# Substitutions in an antibody against a YmaF family protein

The target is a YmaF family protein from a Syntrophomonadaceae bacterium.

Target sequence: MLYPNYTKHVHEFLGSTKVKESHTHRFAGVTSEGILLANGRHKHRFSTNTDFFEDHHHRISGITGVDINVGNGRHIHFALLRTTRNDNHTHLYRLAVLIDNPSGKI

Starting antibody Fv, numbered sequentially along each chain: VH: QVQLVQSGAEVKKPGASVKVSCKASGYTNTNFVIHWVRQAPGQRLEWMGWIRHDSGLTRYSQKFQDRVTITRDTSTTTAYMELSSLRSEDTAVYYCALDIIDPEIYAIEIWGQGTMVTVSS VL: DIVMTQSPDSLAVSLGERATINCKSSQSVLDKDDGINYFAWYQQKPGQPPNLLIYWASTRYSGVPDRFSGSGSGTDFTLTISSLQAEDVAVYYCHQYYDSPLTFGGGTKVEIK

Predicted complex (target, then binder):
Amino acid sequence: MLYPNYTKHVHEFLGSTKVKESHTHRFAGVTSEGILLANGRHKHRFSTNTDFFEDHHHRISGITGVDINVGNGRHIHFALLRTTRNDNHTHLYRLAVLIDNPSGKI
Amino acid sequence: QVQLVQSGAEVKKPGASVKVSCKASGYTNTNFVIHWVRQAPGQRLEWMGWIRHDSGLTRYSQKFQDRVTITRDTSTTTAYMELSSLRSEDTAVYYCALDIIDPEIYAIEIWGQGTMVTVSS
Amino acid sequence: DIVMTQSPDSLAVSLGERATINCKSSQSVLDKDDGINYFAWYQQKPGQPPNLLIYWASTRYSGVPDRFSGSGSGTDFTLTISSLQAEDVAVYYCHQYYDSPLTFGGGTKVEIK
């Protein structure tokens, strides 16, 4: 075995939805391990609840965009998606994950 | 700024092997993918496989999987493609091509100059 | 394997006129999870390696003139050259990088009429 575990990692994330109906929802979680793509890049799956606000909440779920190098052998991912519908609305959200292995050595 | 420079043309007999080199320069990040793509005279481009430079992870087209080996040398930032059991239909220009992972480009971007491999008896 | 079918095989267009190249994939190359078409257009001039023109179906690569535009989604894609120039004489290839093996179209040769 000559290469590191390229897909054997996860990303933490936290954020908030964009404003809809004069409010937002906060979310946090951890992605799946990497999903290798045909072109040699990878993505991560995620799924979690938002917080409660004004007597409701939503779910966020999906798959991130591909890995984006940010230096020192570390990378991030983004997603731009909509929550599930609840209380007759959805929220747009932009998800950005924390770098992989943030406490590890370079 | 990034360049891929390939080794020179080769003439081979059927049954031999060929190893083509591809040196990347002008890019300091190790997080990139090198693809190998060939083009027989007057034919479409045909993908053979890729290698991730940082990990050495490879994937091959099933058509070539029995005969192709893709490797890299991190100290020289060079990728290699070796094709064995050559036949006349392997006569083609062999390209290496780079997918740069730096933000906002997610496609094969930079191509080497090509290496002509001629297989004839 | 995702088969990429281009039409026409060749195209002759007068200088300054519009050239239109079509590509159809045998399966969708739209990733429903990120909304991206893993589809690109390449230009190959005689004796040269391919050059990237368009990625993600419609995004022009850096340095590519505005006369080149890409459109389409899923299985049907179009490359348009709005005003053909002499330097645009080349073979144009569509390419999918959604699923392995990665595949290219058969090419469309564009010539000056």

All structures and binding changes here are computational predictions, and none has been checked by measurement.

## Step 1

Q: The starting design, our first baseline, has no reliably modelled pose, so its contacts are unknown. What does changing heavy Arg59 to Leu in CDR-H2 do?

A: The substitution is predicted to be neutral and is not kept. Leucine rests against target Ala38, apparently too small a contact to matter.

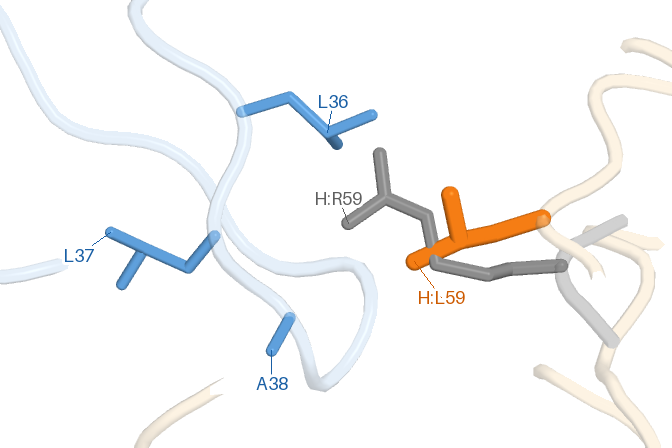
Heavy Arg59 to Leu near target Leu36, Leu37 and Ala38, with the old side chain gray, the new one orange and target residues blue. Here and below, any dashes link polar atoms that lie close in one sampled model; the text goes by what most predictions agree on, which may be fewer bonds.

## Step 2

Q: What happens when the same position takes an aromatic ring, heavy Arg59 to Trp?

A: Predicted affinity is essentially unchanged, and arginine stays. Tryptophan finds no consistent partner, so its large surface probably goes unused.

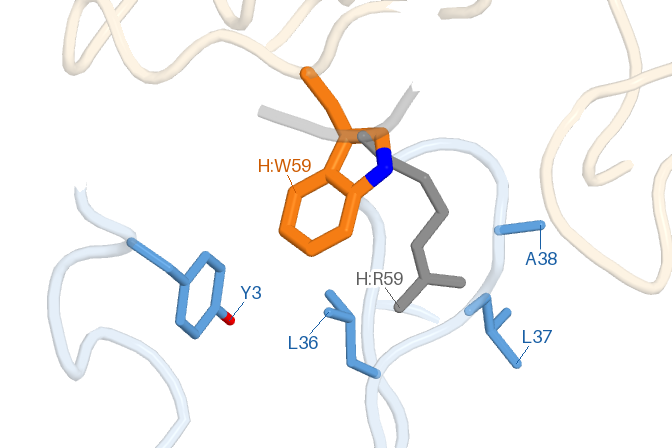
Heavy Arg59 to Trp, with target Tyr3, Leu36, Leu37 and Ala38.

## Step 3

Q: Light Asp34 to Val replaces a CDR-L1 acid with a hydrophobic branch. How does the design respond?

A: Neither gain nor loss is predicted, and the baseline stands. The pose remains uncertain, leaving no contacts to interpret.

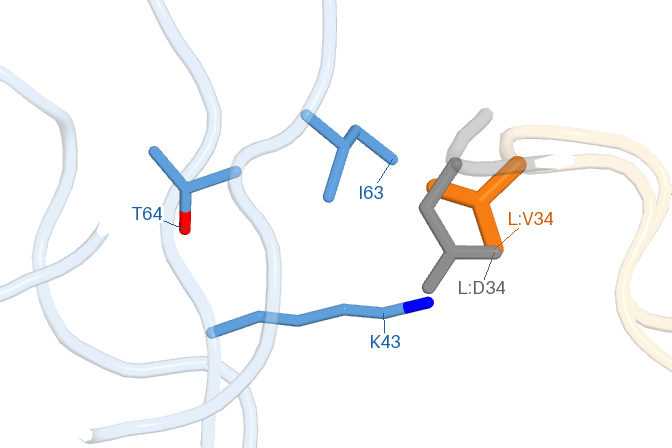
Light Asp34 to Val, with target Lys43, Ile63 and Thr64.

## Step 4

Q: Heavy Arg52 to Lys keeps a positive charge in CDR-H2, while heavy Pro103 to Arg adds one to CDR-H3. What is their joint effect?

A: The pair is predicted to be neutral and is set aside. The model still cannot place the antibody reliably.

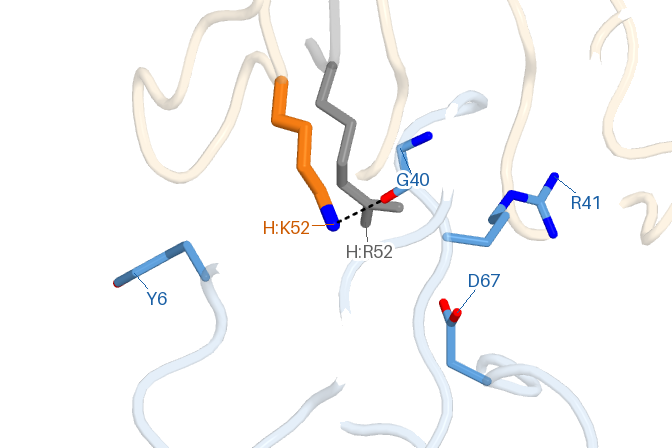
Heavy Arg52 to Lys, with target Tyr6, Gly40, Arg41 and Asp67.

## Step 5

Q: Heavy Asp99 to Ala removes a carboxylate at the start of CDR-H3. What follows?

A: Predicted affinity decreases, so aspartate stays. Its polar group may be useful, though no dependable pose shows how.

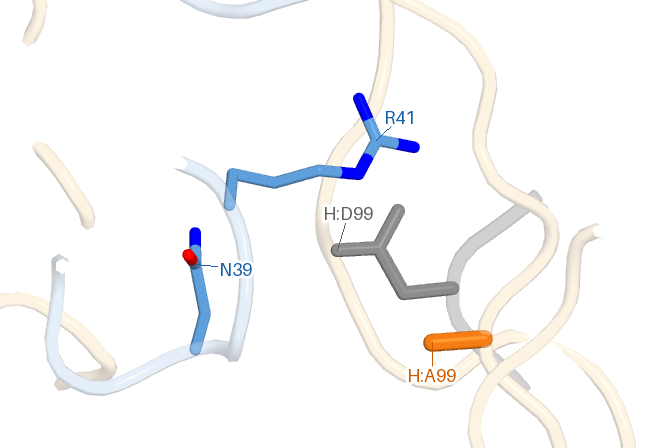
Heavy Asp99 to Ala, with target Asn39 and Arg41.

## Step 6

Q: How does heavy Asp99 to Glu fare, with the same charge on a longer side chain?

A: It is predicted to weaken binding and is dropped. The pose is again unresolved, but the results with alanine and glutamate together suggest a preference for a short polar side chain.

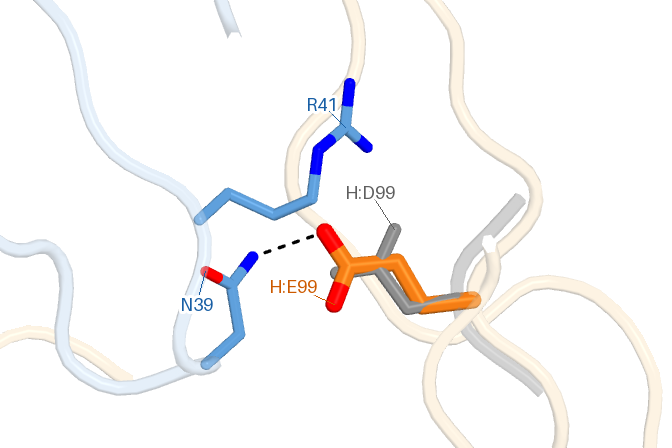
Heavy Asp99 to Glu near target Asn39 and Arg41, with the old binder overlaid on the new pose.

## Step 7

Q: What comes of combining heavy Ser55 to Met in CDR-H2 with light Asp34 to Lys, a charge reversal?

A: Predicted binding stays about level, and neither is kept. The methionine packs against target Tyr6. The lysine meets target Ile63 but lies near positively charged target Lys43, so repulsion may offset the packing.

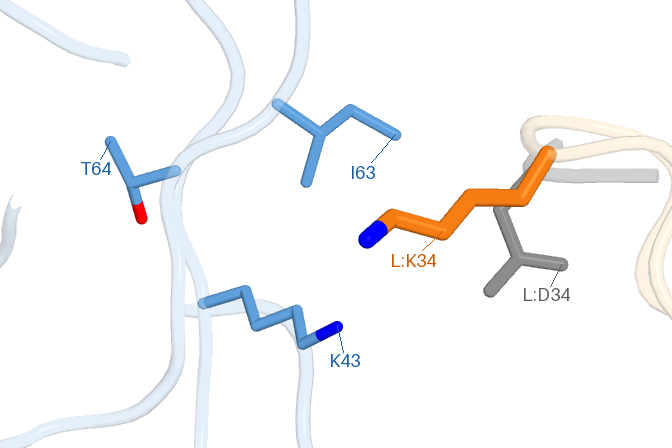
Light Asp34 to Lys near target Lys43, Ile63 and Thr64, with the old binder overlaid on the new pose.

## Step 8

Q: Heavy Asp54 to Trp enlarges a CDR-H2 residue, and heavy Ile105 to Leu moves a branch point in CDR-H3. What is the result?

A: The pair brings a predicted loss and is discarded. With no trustworthy pose, neither the cause nor the responsible substitution can be identified.

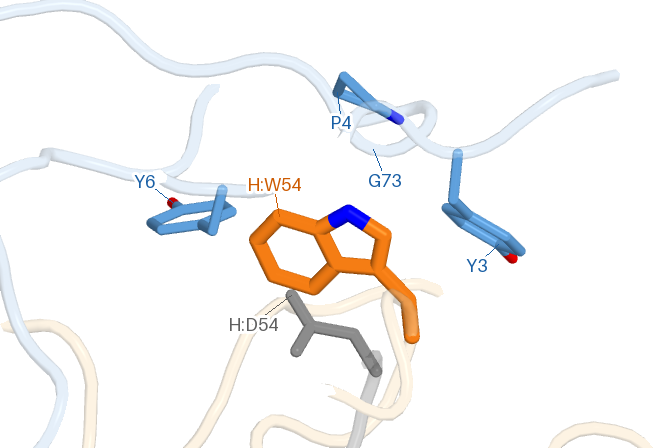
Heavy Asp54 to Trp, with target Tyr3, Pro4, Tyr6 and Gly73.

## Step 9

Q: Heavy Glu104 to Asp shortens a CDR-H3 acid by one methylene. What does that do?

A: Predicted affinity increases, and this design becomes the baseline, now with a pose whose contacts can be read. The aspartate itself has no consistent target partner, so contacts do not explain the gain. An effect on loop shape is possible.

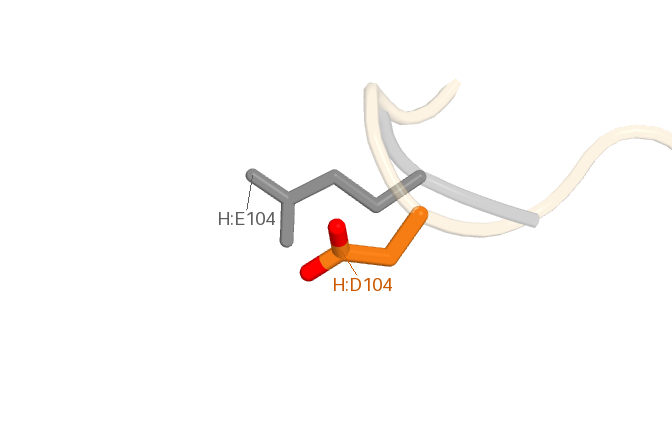
Heavy Glu104 to Asp, with no target residue near enough to draw.

## Step 10

Q: Heavy Ile101 in CDR-H3 lies against target Arg41, Asp67, Ile68 and Asn69. What is the effect of heavy Ile101 to Tyr?

A: The substitution is predicted to be neutral and is not adopted. The pose shifts, and tyrosine holds no steady contact. The antibody loses contacts with target Gly40, Ile68 and Asn69 while gaining others with target Leu37, Asn39 and Arg45, which may roughly compensate.

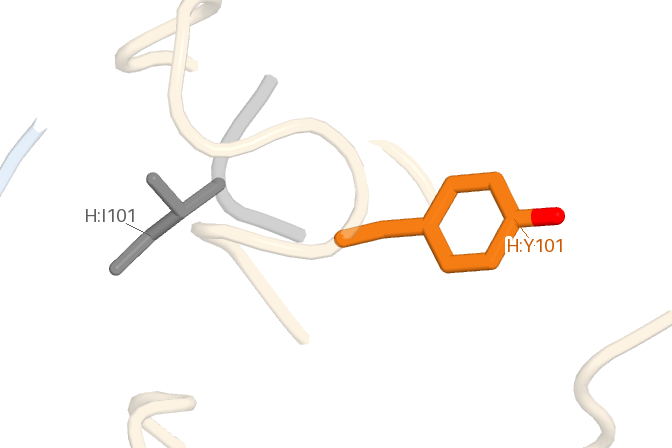
Heavy Ile101 to Tyr, with the old binder overlaid on the new pose and no target residue near enough to draw.

## Step 11

Q: Heavy Ile101 to Gly removes the side chain touching those four target residues. How does the design fare?

A: The substitution is predicted to strengthen binding and joins the baseline. Glycine only grazes target Arg41, and packing against target Leu37, Asn39 and Gly40 is lost elsewhere. However, a backbone hydrogen bond forms between heavy Asn31 and target Arg41, and light Tyr38 hydrogen-bonds to target Lys43. Glycine's small size and flexibility may let the loops settle in a way that neither isoleucine nor tyrosine allows.

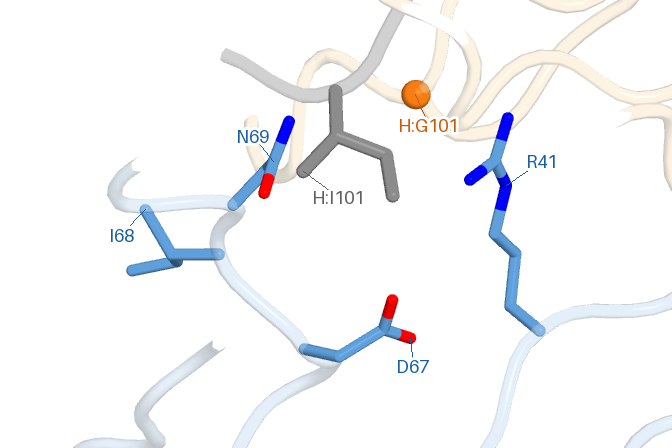
Heavy Ile101 to Gly, with target Arg41, Asp67, Ile68 and Asn69.

## Step 12

Q: In CDR-H3, heavy Pro103 packs against target Ile68. Heavy Tyr106 makes a backbone hydrogen bond with target Asn39, and both packs against target Val66 and hydrogen-bonds to its backbone. What do heavy Pro103 to Glu and heavy Tyr106 to Asp do together?

A: They are predicted to boost binding, and both enter the baseline. Heavy Glu103 makes a backbone hydrogen bond with target Arg41, while heavy Asp106 keeps the Asn39 bond and the Val66 packing. Heavy Asn31 and Asp99 lose their backbone bonds with Arg41, but packing is added at target Asn39, Arg41 and Asn69.

Replacing proline frees a backbone NH, and two extra acids may suit a surface bearing arginine and lysine. Neither substitution can be credited alone.

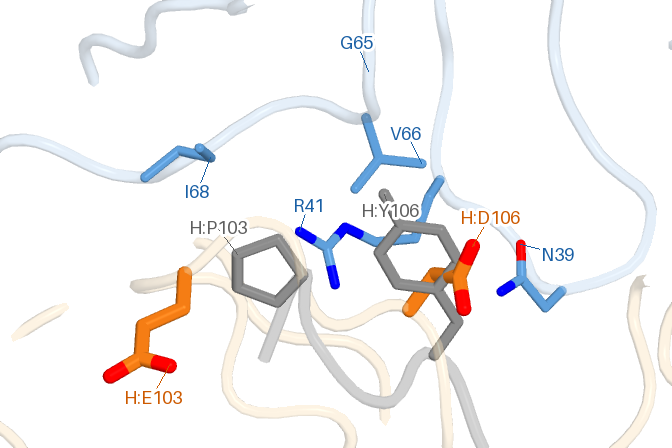
Heavy Pro103 to Glu and heavy Tyr106 to Asp, with target Asn39, Arg41, Val66 and Ile68.

## Step 13

Q: Heavy Val33 in CDR-H1 brushes target Asn39, Gly40 and Arg41, and heavy Asp99 packs against that arginine and forms a salt bridge with it. What follows from heavy Val33 to Thr with heavy Asp99 to Asn?

A: Predicted affinity holds about steady, and the baseline is retained. Threonine just reaches target Asn39, asparagine hydrogen-bonds to target Arg41, and some packing at target Asn39 and Ile68 disappears elsewhere. Considering the earlier alanine and glutamate variants, length and polarity may matter more than charge at heavy position 99, though the paired substitution clouds this inference.

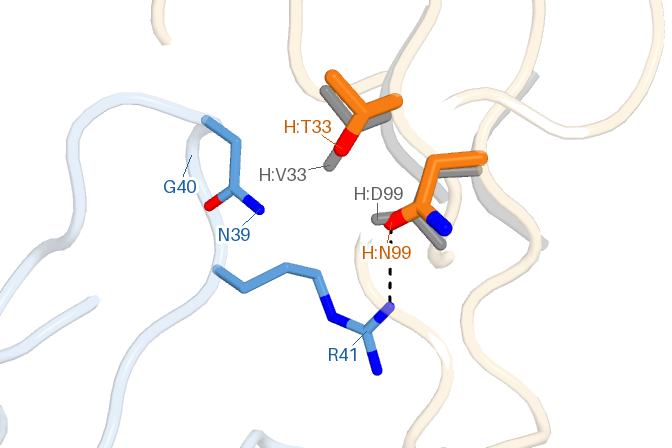
Heavy Val33 to Thr and heavy Asp99 to Asn, with target Asn39, Gly40 and Arg41.

## Step 14

Q: Heavy Asp106 has a backbone hydrogen bond with target Asn39 and packs against target Val66. What does heavy Asp106 to Glu do?

A: It is predicted to diminish binding and is not kept. Glutamate preserves both contacts and even adds a salt bridge to target Lys43, so the contacts do not account for the loss. The longer side chain may fit the loop less well.

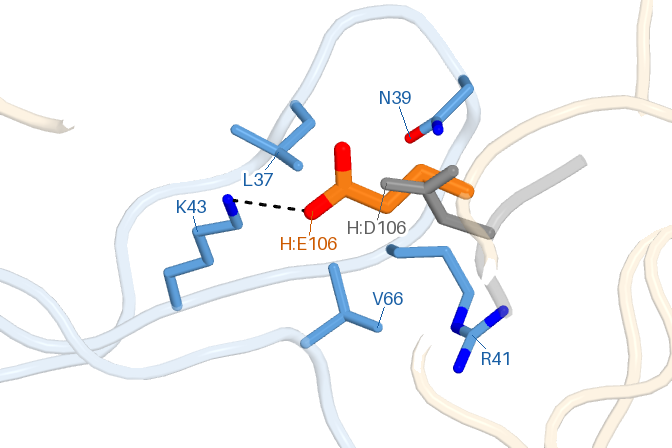
Heavy Asp106 to Glu, with target Asn39, Arg41, Lys43 and Val66.

## Step 15

Q: Heavy Asn29 in CDR-H1 packs against target Asn69, and heavy Asp104 now touches target Ile68. What is the effect of heavy Asn29 to Phe with heavy Asp104 to Glu, which restores the starting acid?

A: The pair yields a predicted gain and becomes the baseline. Phenylalanine covers target Asn69 and Gly71, while glutamate keeps the Ile68 contact. A flat ring can lie close over a glycine in a strand, which plausibly helps, but neither substitution is tested alone here. Aspartate at heavy position 104 is evidently dispensable in this setting.

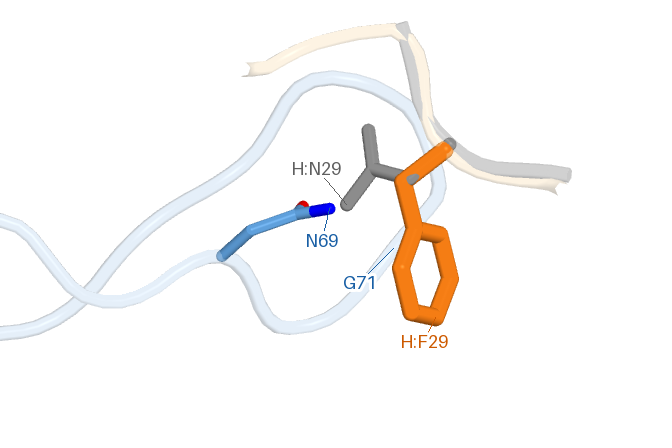
Heavy Asn29 to Phe, with target Asn69 and Gly71.

## Step 16

Q: Light Asp33 in CDR-L1 forms a salt bridge with target Arg45. How does light Asp33 to Arg fare?

A: The reversal is predicted to be neutral, and aspartate stays. The bridge is gone, and the new arginine only skims target Ile35, Leu37 and Ile63. The ion pair may contribute little, as often happens where water competes for the charges.

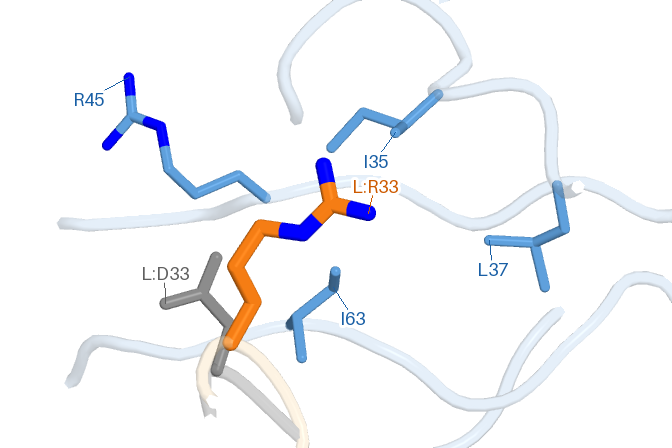
Light Asp33 to Arg, with target Ile35, Leu37, Arg45 and Ile63.

## Step 17

Q: In the current baseline, heavy Asp106 still has its backbone bond with target Asn39 and its packing against target Val66. What does heavy Asp106 to Glu do in this setting?

A: The substitution is predicted to be deleterious and is dropped. Glutamate keeps both contacts and adds packing against target Asn39, this time without a salt bridge. Two predicted losses despite added contacts suggest that the shorter acid fits better.

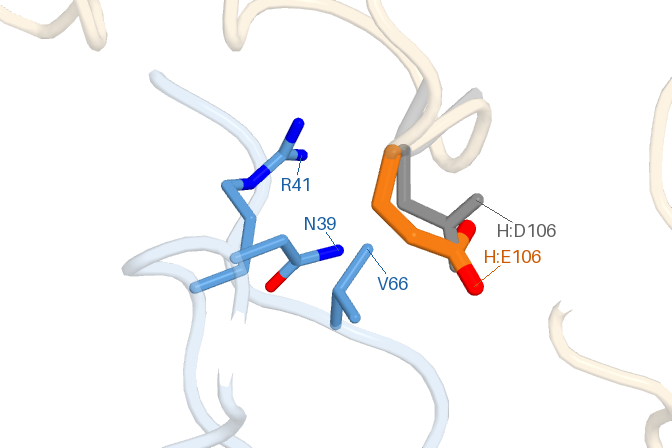
Heavy Asp106 to Glu, with target Asn39, Arg41 and Val66.

## Step 18

Q: Light Asp99 in CDR-L3 makes only glancing contact with target Ala38. What happens with light Asp99 to Asn?

A: No appreciable change is predicted, and the baseline stands. Asparagine touches the alanine just as lightly, suggesting that the charge has little role here.

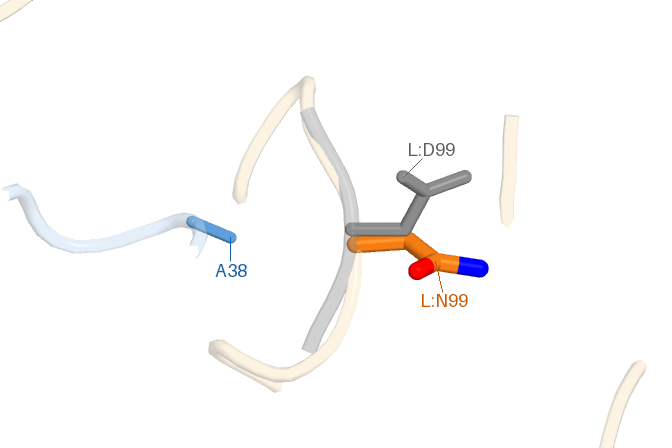
Light Asp99 to Asn, with target Ala38.

## The best design

The best design comes from step 15: VH: QVQLVQSGAEVKKPGASVKVSCKASGYTFTNFVIHWVRQAPGQRLEWMGWIRHDSGLTRYSQKFQDRVTITRDTSTTTAYMELSSLRSEDTAVYYCALDIGDEEIDAIEIWGQGTMVTVSS VL: DIVMTQSPDSLAVSLGERATINCKSSQSVLDKDDGINYFAWYQQKPGQPPNLLIYWASTRYSGVPDRFSGSGSGTDFTLTISSLQAEDVAVYYCHQYYDSPLTFGGGTKVEIK

It carries heavy Asn29 to Phe, Ile101 to Gly, Pro103 to Glu and Tyr106 to Asp. Heavy position 104 is back to glutamate, and the light chain is unchanged. The predicted gain over the start is large, and the interface is modelled with confidence.

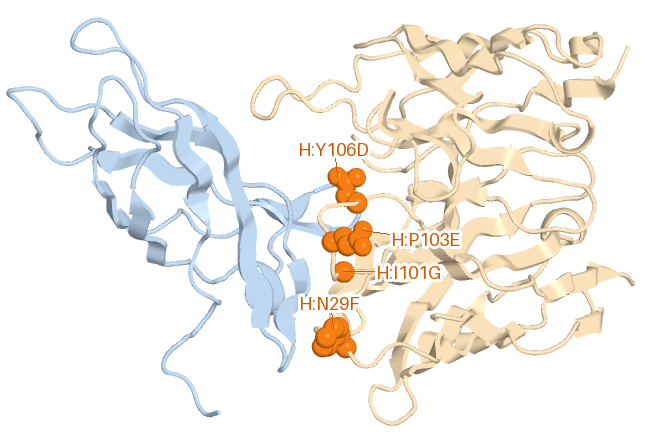
The final complex, with the target pale blue, the binder pale orange and side chains that differ from the start as orange spheres.

## What this target wants from a binder

The predictions favor a flexible, acidic CDR-H3 that meets target Asn39, Arg41 and Val66 to Asn69, largely through backbone hydrogen bonds. Heavy Gly101 pairs backbone to backbone with target Asn69. Heavy Glu103 and Ile105 make backbone bonds with target Arg41, and heavy Asp106 makes one with target Asn39. Glycine is preferred at heavy position 101, aspartate over glutamate at 106, and a short polar side chain at 99, facing target Arg41.

Aromatic and hydrophobic residues surround this center. Heavy Phe29 covers target Asn69 and Gly71, heavy Trp50 and light Tyr97 pack against target Asn39, and heavy Leu57 meets target Tyr3, Tyr6 and Leu36. Heavy Arg52 forms a salt bridge with target Asp67, and light Tyr38 contacts target Leu37 and Lys43. None of these is tested in isolation. Light Asp33 and Asp34 pair with target Arg45 and Lys43, respectively, although the variants tried suggest that their charges are optional.

The predictions argue against alanine or glutamate at heavy position 99, glutamate at 106, and tryptophan at 54 combined with leucine at 105. Overall, they favor side chains that appear to let CDR-H3 settle against the target, and an added salt bridge or a larger side chain is no guarantee of a predicted gain.